Scientist: The target is a DUF1772 domain-containing protein from Mycobacteriales, with this sequence: MRLSKRDVPLIASAALFVVSQANIVRLLGPAGPRVLEVQTAWSARRYREILEKMDVRETARFRSHYYPDFVHPAIYAVALRAGAERLGELMPIPPATARVLALAPVLSAAGDYVENIVGLHLLDRPEHITDSVVRATSAVSIAKWTLALGSLGYLTAGFGSVLVRSIRR

The starting antibody Fv, numbered sequentially along each chain, is: VH: EVQLQQSGAELVRAGSSVKMSCKASGYDFDYYGINWVKQRPGQGLEWIGYINPYNGNTKYNEKFKGKTTLTVDKSSSTAYMQLRSLTSEDSAVYFCARNNPFSPASEDWYWGQGTTLTVSS VL: DISMTQGTSSLSARLGDRVTISCRASQDIDEFLNWYQQKPDGTVSLLIYYTSHLASGVPSRFSGSGSGTDYSLTISTLEQEDIATYFCQQLDSYPWTFGGGTKLEIK

Backbone model:
């Protein structure tokens, strides 16, 4: 494997992602499981039940994680795009796939911003926790996870393939 | 405008029960919590408990558990507090107060005018 | 139960004075503390929420601060309408206990 000028942004953004992820996990503490639960709730009743599982301190941690989560999506989007650019130097990527890898992380990050705005709003205005709002924000969450995990999956398989070819030579 | 209108002053005999009301207006009653607070003359405030109108869930200060029952009537946007086995210690002003169940230390606190309870022997 | 102690039960000050009311918790309450004003007619209203945030319509002469176990409410320039009893309340742990109150008097 050759060193590339694209290795610096990939390594830097990956390191920053690890630090950002660790900080969000630390902030959430015991509230951590509630994040995915609210993102996949399909009714106002379920969303409110999840919030009621938390005591006062857990609720404060859950609220607090939204603020660094306005920065975190930009970090993972940069990392995923940097990975796509580096993989393109190591193996051929079909042009349509390359466009998807360029856009999917940005759209996933946009979904995270929508989630964060809605999540903070629902904590402040509990009367707006309705079936339609919960279903809409959960649909956004599913879409963003599909885009981010799809991008990561492709890159992981691609880098693994490059590594295997490197060894067989 | 958010308003909590409490029922009028009560004069009752020791050993009896009383049920006082807190009628809410100016907001969606089901989605905010109702707290009850006791204030004896010349003394501070004591939190009695809380009820979530959405699901009927309650939280009581252990001191008042067994003494009090909190209920709601969603159709009339009214919260109720029943006090039983009344003694002179129960003579106080009782407030209802609205809060946000998902952000208790928030701006969402609004207080009723209070209901004066006098318990006679 | 978390006990809340207000350092003085009564405080006298002149119009225009800077007034500070203290509130101490028996354990760390992580800034989950509100301040309430009870006027002489018995009316109670929210003044400060989450240690330092002014409720809507509250004059800017009021401010709150603190962390851990020690909290305070400050009135920068005392006015006649500020005659009231001031209560702190912790909202960290049930039961949500109040301080004993500080009655503020002019002169």
């Amino acid at each position: 494997m050759r060193l590339s000028k694209r290795d610096v942004p990939l390594i830097a953004s990956a390191a920053l992602f690890v630090v950002s992820q660790a900080n969000i996990v630390r902030l959430l503490g015991p509230a951590g499981p509630r994040v995915l639960e609210v993102q996949t709730a399909w009714s106002a009743r379920r969303y409110r039940e999840i919030l009621e599982k938390m005591d006062v301190r857990e609720t404060a941690r859950f609220r607090s994680h939204y603020y660094p989560d306005f920065v975190h999506p930009a970090i993972y989007a940069v990392a995923l795009r940097a990975g796509a650019e580096r993989l393109g130097e190591l193996m051929p990527i079909p042009p349509a796939t390359a466009r998807v890898l360029a856009l999917a992380p940005v759209l996933s990050a946009a979904g995270d911003y929508v989630e964060n705005i809605v999540g903070l709003h629902l904590l402040d205005r509990p009367e707006h926790i309705t079936d339609s709002v919960v279903r809409a924000t959960s649909a956004v969450s599913i879409a963003k996870w599909t885009l981010a995990l799809g991008s990561l999956g492709y890159l992981t398989a691609g880098f693994g393939s490059v590594l295997v070819r490197s060894i067989r030579r | 405008e958010v308003q909590l209108q409490q029922s009028g002053a009560e004069l009752v005999r020791a050993g009896s029960s009383v049920k006082m009301s807190c009628k809410a207006s100016g907001y969606d009653f089901d989605y905010y919590g109702i707290n009850w607070v006791k204030q004896r003359p010349g003394q501070g405030l004591e939190w009695i408990g809380y009820i979530n109108p959405y699901n009927g869930n309650t939280k009581y200060n252990e001191k008042f558990k067994g003494k009090t029952t909190l209920t709601v009537d969603k159709s009339s946007s009214t919260a109720y507090m029943q006090l039983r086995s009344l003694t002179s210690e129960d003579s106080a002003v009782y407030f209802c107060a609205r809060n946000n169940p998902f952000s208790p230390a928030s701006e969402d606190w609004y207080w009723g005018q209070g209901t004066t309870l006098t318990v006679s022997s | 139960d978390i006990s809340m102690t207000q350092g003085t039960s009564s405080l006298s000050a002149r119009l225009g004075d800077r007034v500070t009311i203290s509130c101490r918790a028996s354990q760390d309450i992580d800034e989950f503390l509100n301040w309430y004003q009870q006027k002489p007619d018995g009316t109670v209203s929210l003044l400060i929420y989450y240690t330092s945030h002014l409720a809507s319509g509250v004059p800017s002469r009021f401010s709150g601060s603190g962390s851990g176990t020690d909290y305070s409410l400050t009135i920068s320039t005392l006015e006649q309408e500020d005659i009231a009893t001031y209560f702190c309340q912790q909202l960290d742990s049930y039961p949500w206990t109040f301080g004993g109150g500080t009655k503020l008097e002019i002169k």

Colleague: All the structures and effects on binding discussed here are computed predictions, not laboratory measurements.

Scientist: What happens with aspartate in place of heavy Tyr54, in CDR-H2?

Colleague: It is predicted to diminish binding greatly. The tyrosine rests against target Arg48, whereas the mutant cannot be placed on the target reliably, so its contacts are unknown. An acid might seem a natural partner for arginine, but it apparently cannot replace the broad surface of a ring. The starting design remains the running best.

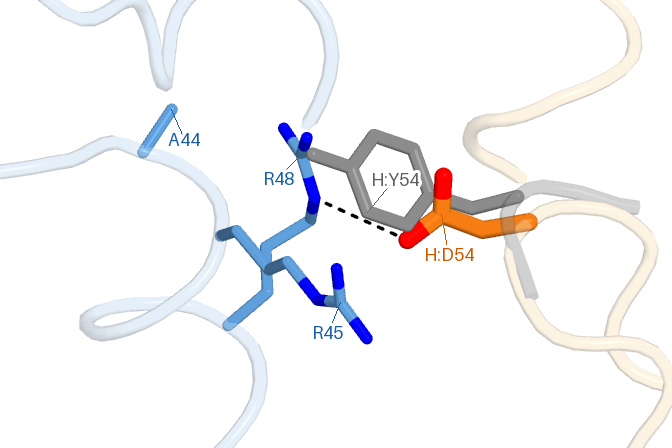
Aspartate in place of heavy Tyr54, with the old side chain gray, the new one orange, and target Ala44, Arg45 and Arg48 blue. Dashes in these pictures mark polar contacts in a single prediction; a bond that most other predictions lack is treated as absent in the text.

Scientist: And phenylalanine in place of heavy Asn55, next door?

Colleague: That substitution is predicted to boost binding. Asparagine makes a hydrogen bond to target Glu52, while phenylalanine lies across Arg45, Arg48, Glu49 and Glu52 on a target helix. These charged residues have stretches of hydrocarbon that a ring can cover. That probably outweighs losing the hydrogen bond, as well as the contacts from heavy Tyr31 to target Pro126 and heavy Asn100 to target Asp124. This mutant becomes the running best.

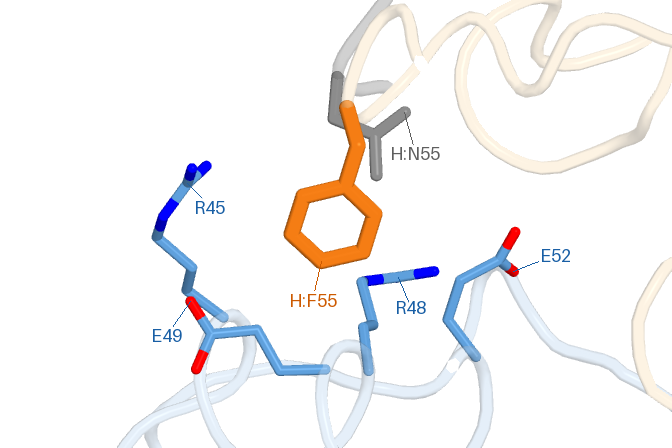
Phenylalanine in place of heavy Asn55, with target Arg45, Arg48, Glu49 and Glu52.

Scientist: On that background, what does tryptophan in place of heavy Tyr54 do?

Colleague: It is expected to diminish binding. Tyrosine now touches both Arg45 and Arg48 of the target, but tryptophan keeps only Arg48. Although heavy Tyr31 regains target Pro126, the bigger ring seems to fit this spot less well, so tyrosine stays.

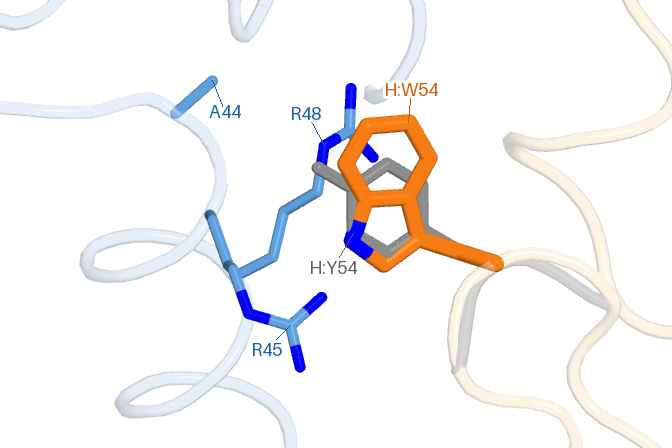
Tryptophan in place of heavy Tyr54, beside target Ala44, Arg45 and Arg48.

Scientist: How about serine in place of light Tyr94, in CDR-L3?

Colleague: Predicted binding is about the same. Neither residue makes a lasting contact with the target, which may be why the ring is dispensable. Light Asp92 loses its close packing against target Arg57, at no evident cost. The substitution is not carried forward.

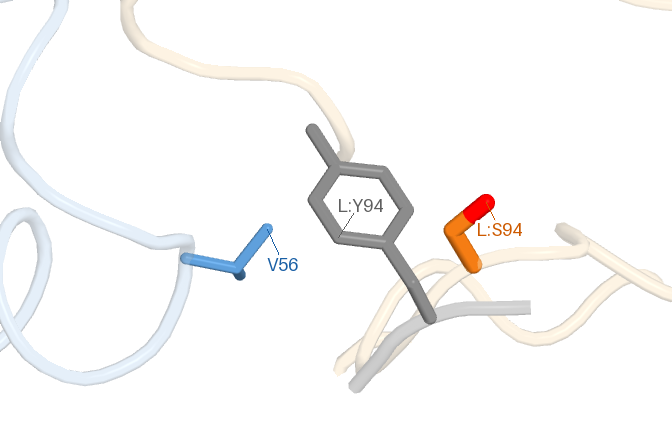
Serine in place of light Tyr94, with target Val56.

Scientist: What comes of asparagine in place of heavy Asp28, in CDR-H1?

Colleague: It leaves modelled binding essentially unchanged. The aspartate sits against target Glu127, while asparagine finds no consistent partner, and heavy Pro104 also loses touch with target Val56. Removing an acid next to another acid could relieve repulsion, but no net benefit appears, and the running best stands.

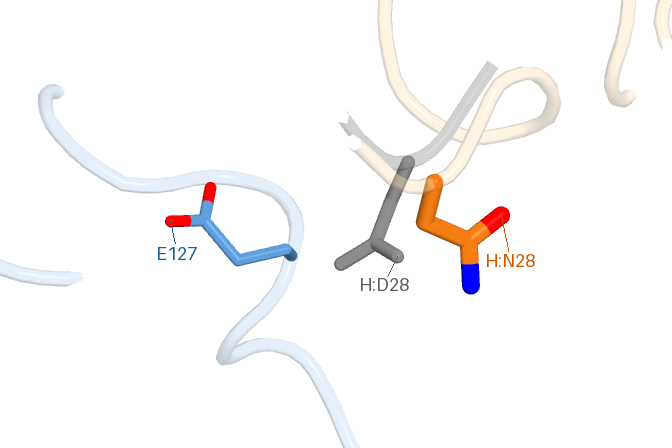
Asparagine in place of heavy Asp28, with target Glu127.

Scientist: In CDR-H3, how does histidine in place of heavy Asn100 fare?

Colleague: It is predicted to boost binding. In the running best, asparagine touches target Pro126 and hydrogen-bonds to the backbone of target Leu123. Histidine keeps both and restores the bond to the backbone of target Asp124, so its ring may span this helix end better.

The surroundings shift too. Heavy Tyr31 regains target Pro126 and trades packing against target Arg48 for a hydrogen bond from its own backbone, and heavy Pro101 meets that arginine. Heavy Asn57 loses its bond to target Glu52, and light Asp92 its packing against target Arg57. Heavy His100 joins Phe55 in the running best.

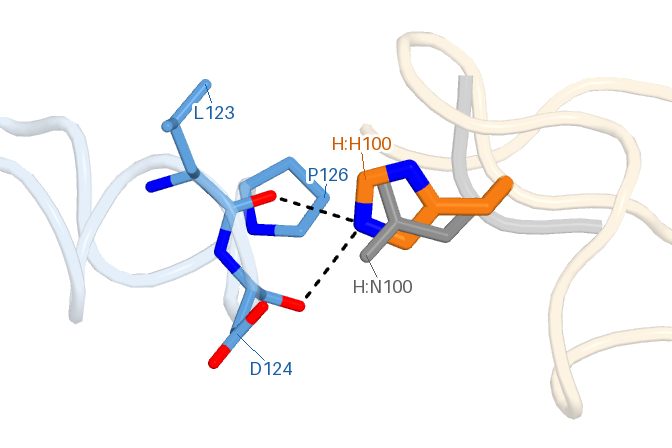
Histidine in place of heavy Asn100, with target Leu123, Asp124 and Pro126.

Scientist: Suppose there is alanine in place of light Asp30, in CDR-L1?

Colleague: Binding is predicted to hold steady. Aspartate lies against target Arg57 and forms a salt bridge with it, whereas alanine only grazes it. However, light Asp28 picks up a salt bridge to the same arginine, which plausibly compensates. The running best keeps light Asp30.

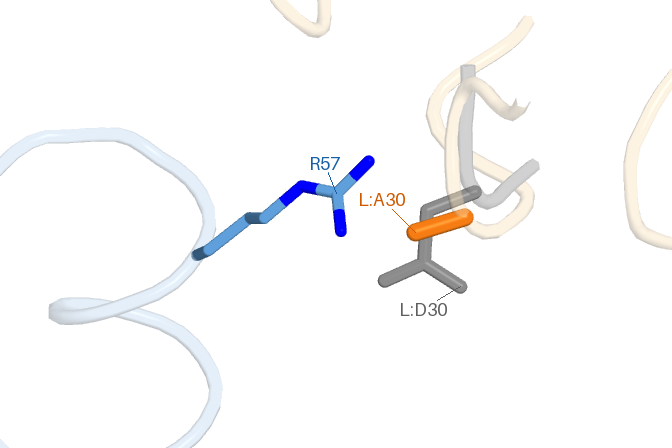
Alanine in place of light Asp30, with target Arg57.

Scientist: With heavy His100 present, what does asparagine in place of heavy Asp28 do?

Colleague: Again, predicted binding hardly moves. Here the aspartate only brushes target Glu127, and asparagine has no stable contact. Several heavy-chain contacts rearrange around target Arg48, and heavy Asn57 recovers its bond to target Glu52. Heavy position 28 seems to contribute little in either background, and the substitution is set aside.

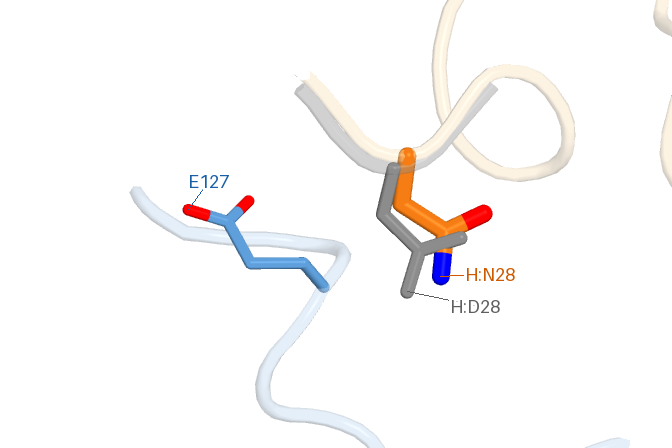
Asparagine in place of heavy Asp28, shown alongside target Glu127.

Scientist: And tryptophan in place of heavy Tyr54 in this background?

Colleague: Here too it is predicted to diminish binding. Besides lying against target Arg45 and Arg48, the tyrosine now hydrogen-bonds to the Arg45 backbone. Tryptophan retains only the Arg48 contact, and heavy Pro101 and Phe102 both come away from that residue. Losing target Arg45 is common to both tryptophan mutants and may be the cause. Tyrosine is retained.

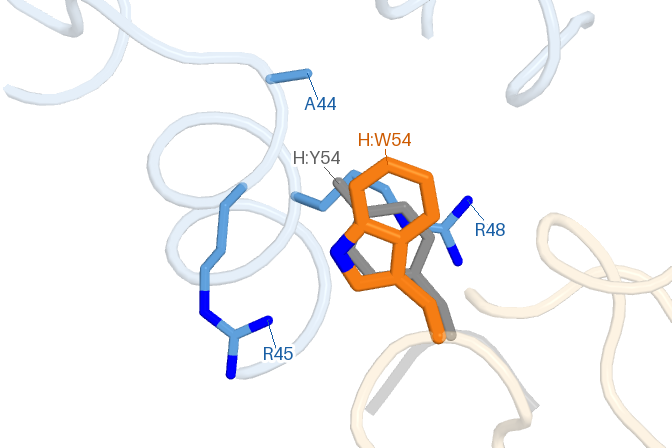
Tryptophan in place of heavy Tyr54, with target Ala44, Arg45 and Arg48.

Scientist: What about phenylalanine in place of heavy Pro104, in CDR-H3?

Colleague: No real change in binding is predicted. Proline and phenylalanine both rest on target Val56, so the added bulk finds no new partner. Heavy Phe102 slips off target Arg48 and Pro126, and heavy Tyr31 loses its backbone bond to that arginine, without a clear penalty. The proline stays.

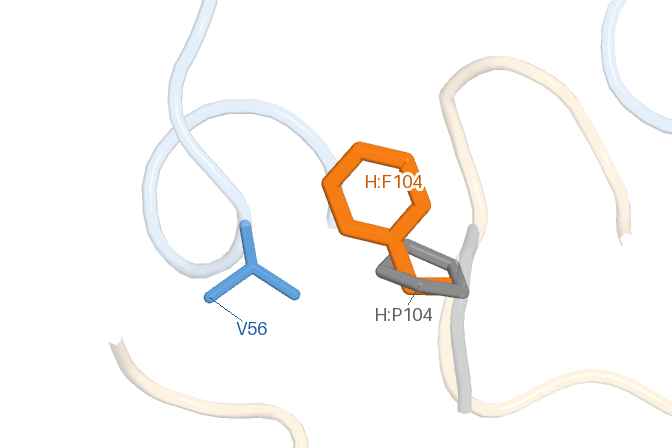
Phenylalanine in place of heavy Pro104, with target Val56.

Scientist: What is the effect of lysine in place of light Asp92, in CDR-L3?

Colleague: The charge reversal is predicted to diminish binding. Aspartate forms a salt bridge with target Arg57, while lysine puts a positive charge beside that positive side chain. Turning attraction into repulsion is the likely cause, although heavy Pro101 and Phe102 also lose target Arg48, and the latter loses target Ile129. This mutant is dropped.

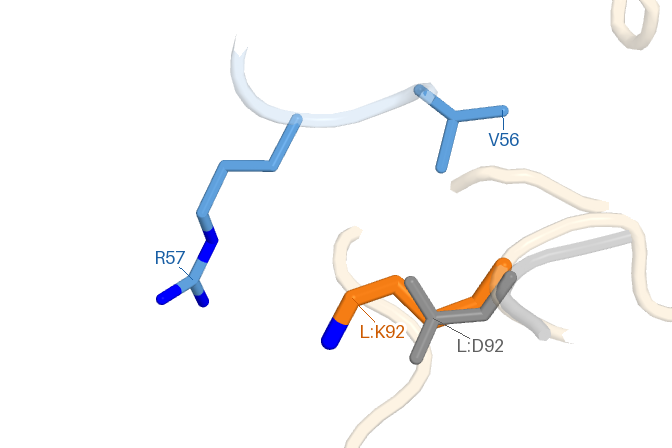
Lysine in place of light Asp92, with target Val56 and Arg57.

Scientist: Back in CDR-H2, how does tyrosine in place of heavy Phe55 do?

Colleague: It is predicted to diminish binding sharply. Tyrosine keeps the contacts with target Arg45, Glu49 and Glu52 but loses Arg48. Heavy Tyr31 and Pro101 also lose contacts with Arg48, and heavy Tyr54 no longer packs against target Arg45. Perhaps accommodating the hydroxyl displaces the ring and disturbs its neighbors. Phenylalanine remains in the running best.

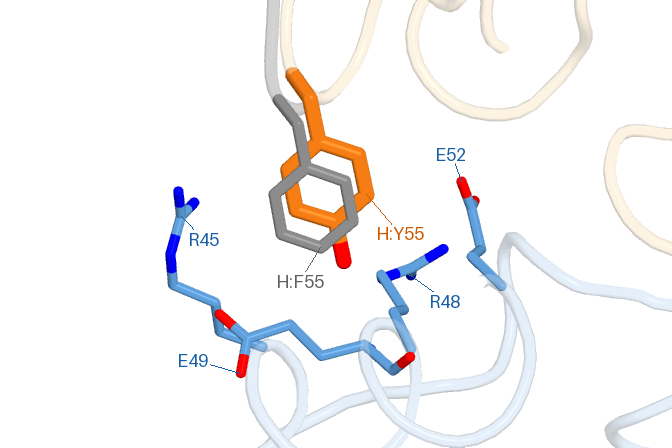
Tyrosine in place of heavy Phe55, with target Arg45, Arg48, Glu49 and Glu52.

Scientist: And glutamate in place of light Asp30?

Colleague: Computed binding stays level. Either acid lies against target Arg57 and makes the salt bridge, and the other contacts are undisturbed. The site appears to tolerate the extra length without profiting from it, so aspartate is kept.

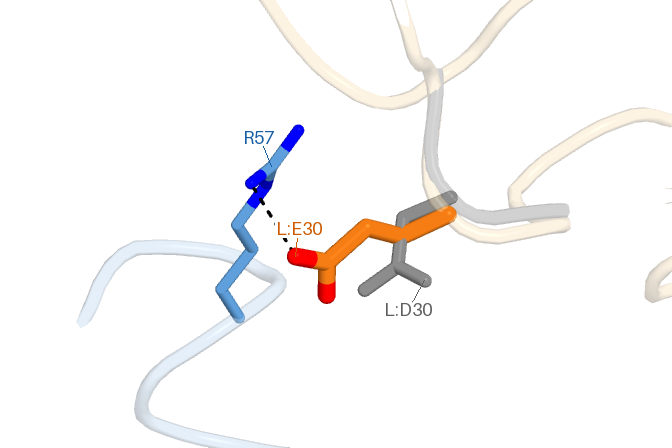
Glutamate in place of light Asp30, with target Arg57.

Scientist: What follows from phenylalanine in place of heavy Tyr54?

Colleague: Removing the hydroxyl is predicted to diminish binding. The ring still lies against target Arg45 and Arg48, but the hydrogen bond to the Arg45 backbone disappears, as does the contact of heavy Pro101 with Arg48. Together with the aspartate and tryptophan mutants, this suggests that both the ring's shape and its hydroxyl matter. The running best is unchanged.

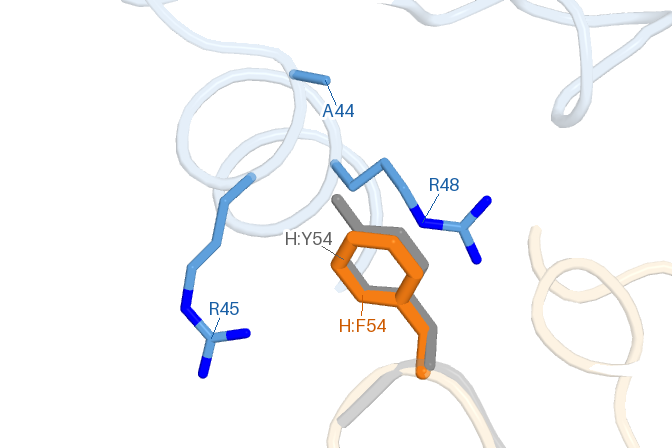
Phenylalanine in place of heavy Tyr54, with target Ala44, Arg45 and Arg48.

Scientist: How about isoleucine in place of heavy Phe55?

Colleague: That is predicted to diminish binding by a large margin. Isoleucine still touches target Arg48, Glu49 and Glu52, but packing against target Arg45 gives way to hydrogen bonds from the backbone of heavy residues 54 and 55. Heavy Pro101 and Phe102 lose target Arg48, and heavy Tyr31 swaps its bond to it for packing. A branched side chain probably cannot cover the helix like a flat ring, though the contacts alone don't explain so large a drop. The substitution is discarded.

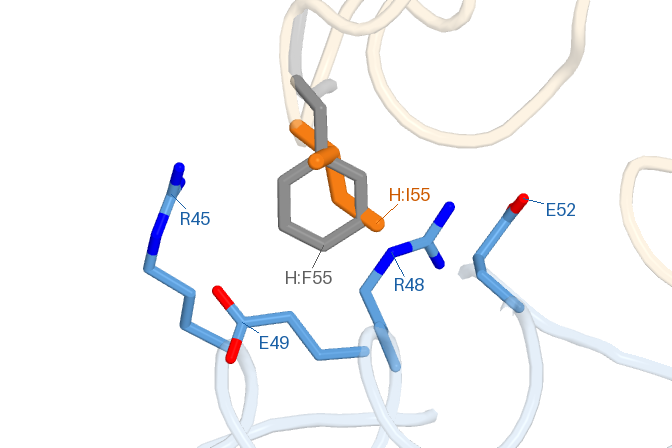
Isoleucine in place of heavy Phe55, with target Arg45, Arg48, Glu49 and Glu52.

Scientist: What does isoleucine in place of heavy Ser103 do, in CDR-H3?

Colleague: This one is predicted to boost binding. Serine only skims target Thr59, whereas isoleucine settles against target Leu123, and burying those hydrophobic side chains together plausibly supplies the gain. Heavy Asn57 also recovers its bond to target Glu52. Heavy Tyr31 returns from hydrogen bonding to packing at target Arg48 and leaves target Pro126, while heavy Pro101 leaves Arg48. This mutant becomes the running best.

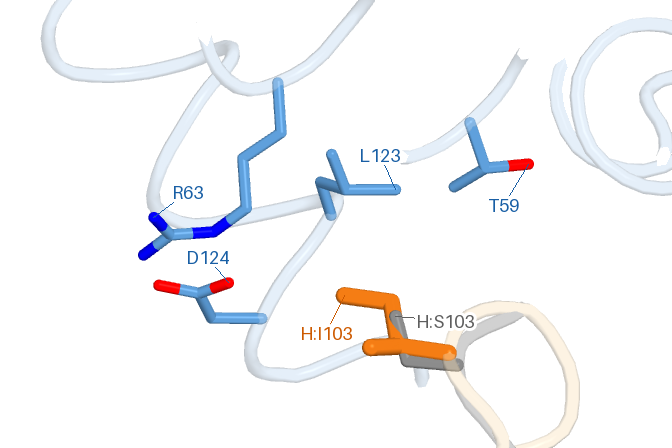
Isoleucine in place of heavy Ser103, with target Thr59, Arg63, Leu123 and Asp124.

Scientist: And valine in place of light Leu91, in CDR-L3?

Colleague: The prediction is for much the same binding. Both side chains make only glancing contact with target Val56, so shortening this one probably gives up little. Leucine stays.

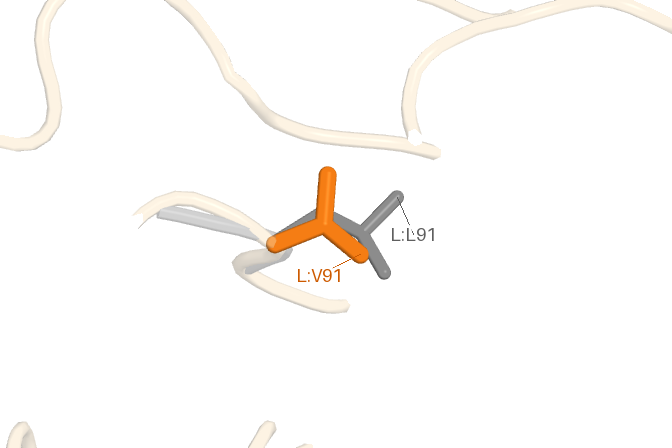
Valine in place of light Leu91, with no target residue near enough to be drawn.

Scientist: Which design is best overall?

Colleague: The one with phenylalanine in place of heavy Asn55, histidine in place of heavy Asn100 and isoleucine in place of heavy Ser103. Together they are predicted to boost binding greatly over the start, and the interface is modelled with confidence. Its sequence is: VH: EVQLQQSGAELVRAGSSVKMSCKASGYDFDYYGINWVKQRPGQGLEWIGYINPYFGNTKYNEKFKGKTTLTVDKSSSTAYMQLRSLTSEDSAVYFCARNHPFIPASEDWYWGQGTTLTVSS VL: DISMTQGTSSLSARLGDRVTISCRASQDIDEFLNWYQQKPDGTVSLLIYYTSHLASGVPSRFSGSGSGTDYSLTISTLEQEDIATYFCQQLDSYPWTFGGGTKLEIK

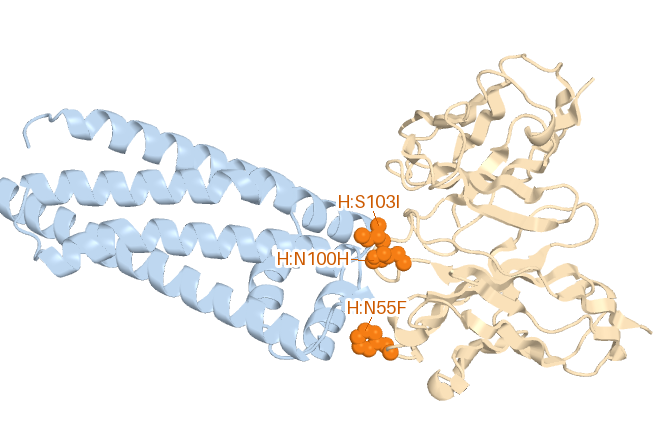
The whole final complex, with the target pale blue, the binder pale orange and the side chains that differ from the start as orange spheres.

Scientist: So what does this target want from a binder?

Colleague: The predictions favor particular rings against the target helix from Arg45 to Glu52: tyrosine at heavy 54 and phenylalanine at heavy 55, with heavy Asn52 and Asn57 hydrogen-bonding to Glu52. In CDR-H3, they favor histidine at heavy 100 to reach the backbone of target Leu123 and Asp124, and a hydrophobic side chain such as isoleucine at heavy 103 against Leu123. Heavy Phe102 bridges these two patches, and heavy Tyr31 and Tyr32 cover target Glu127, though no substitution tests those rings.

On the light chain, they favor acids around target Arg57, especially light Asp92, with light Phe32 lying over target Val56, Arg57 and Ala60. Heavy 28 and 104 and light 30, 91 and 94 tolerate the substitutions tried, with no predicted gain. The predictions argue against a positive charge at light 92, aspartate at heavy 54, isoleucine at heavy 55, and treating aromatic residues as interchangeable at either of those heavy positions, where even one hydroxyl matters.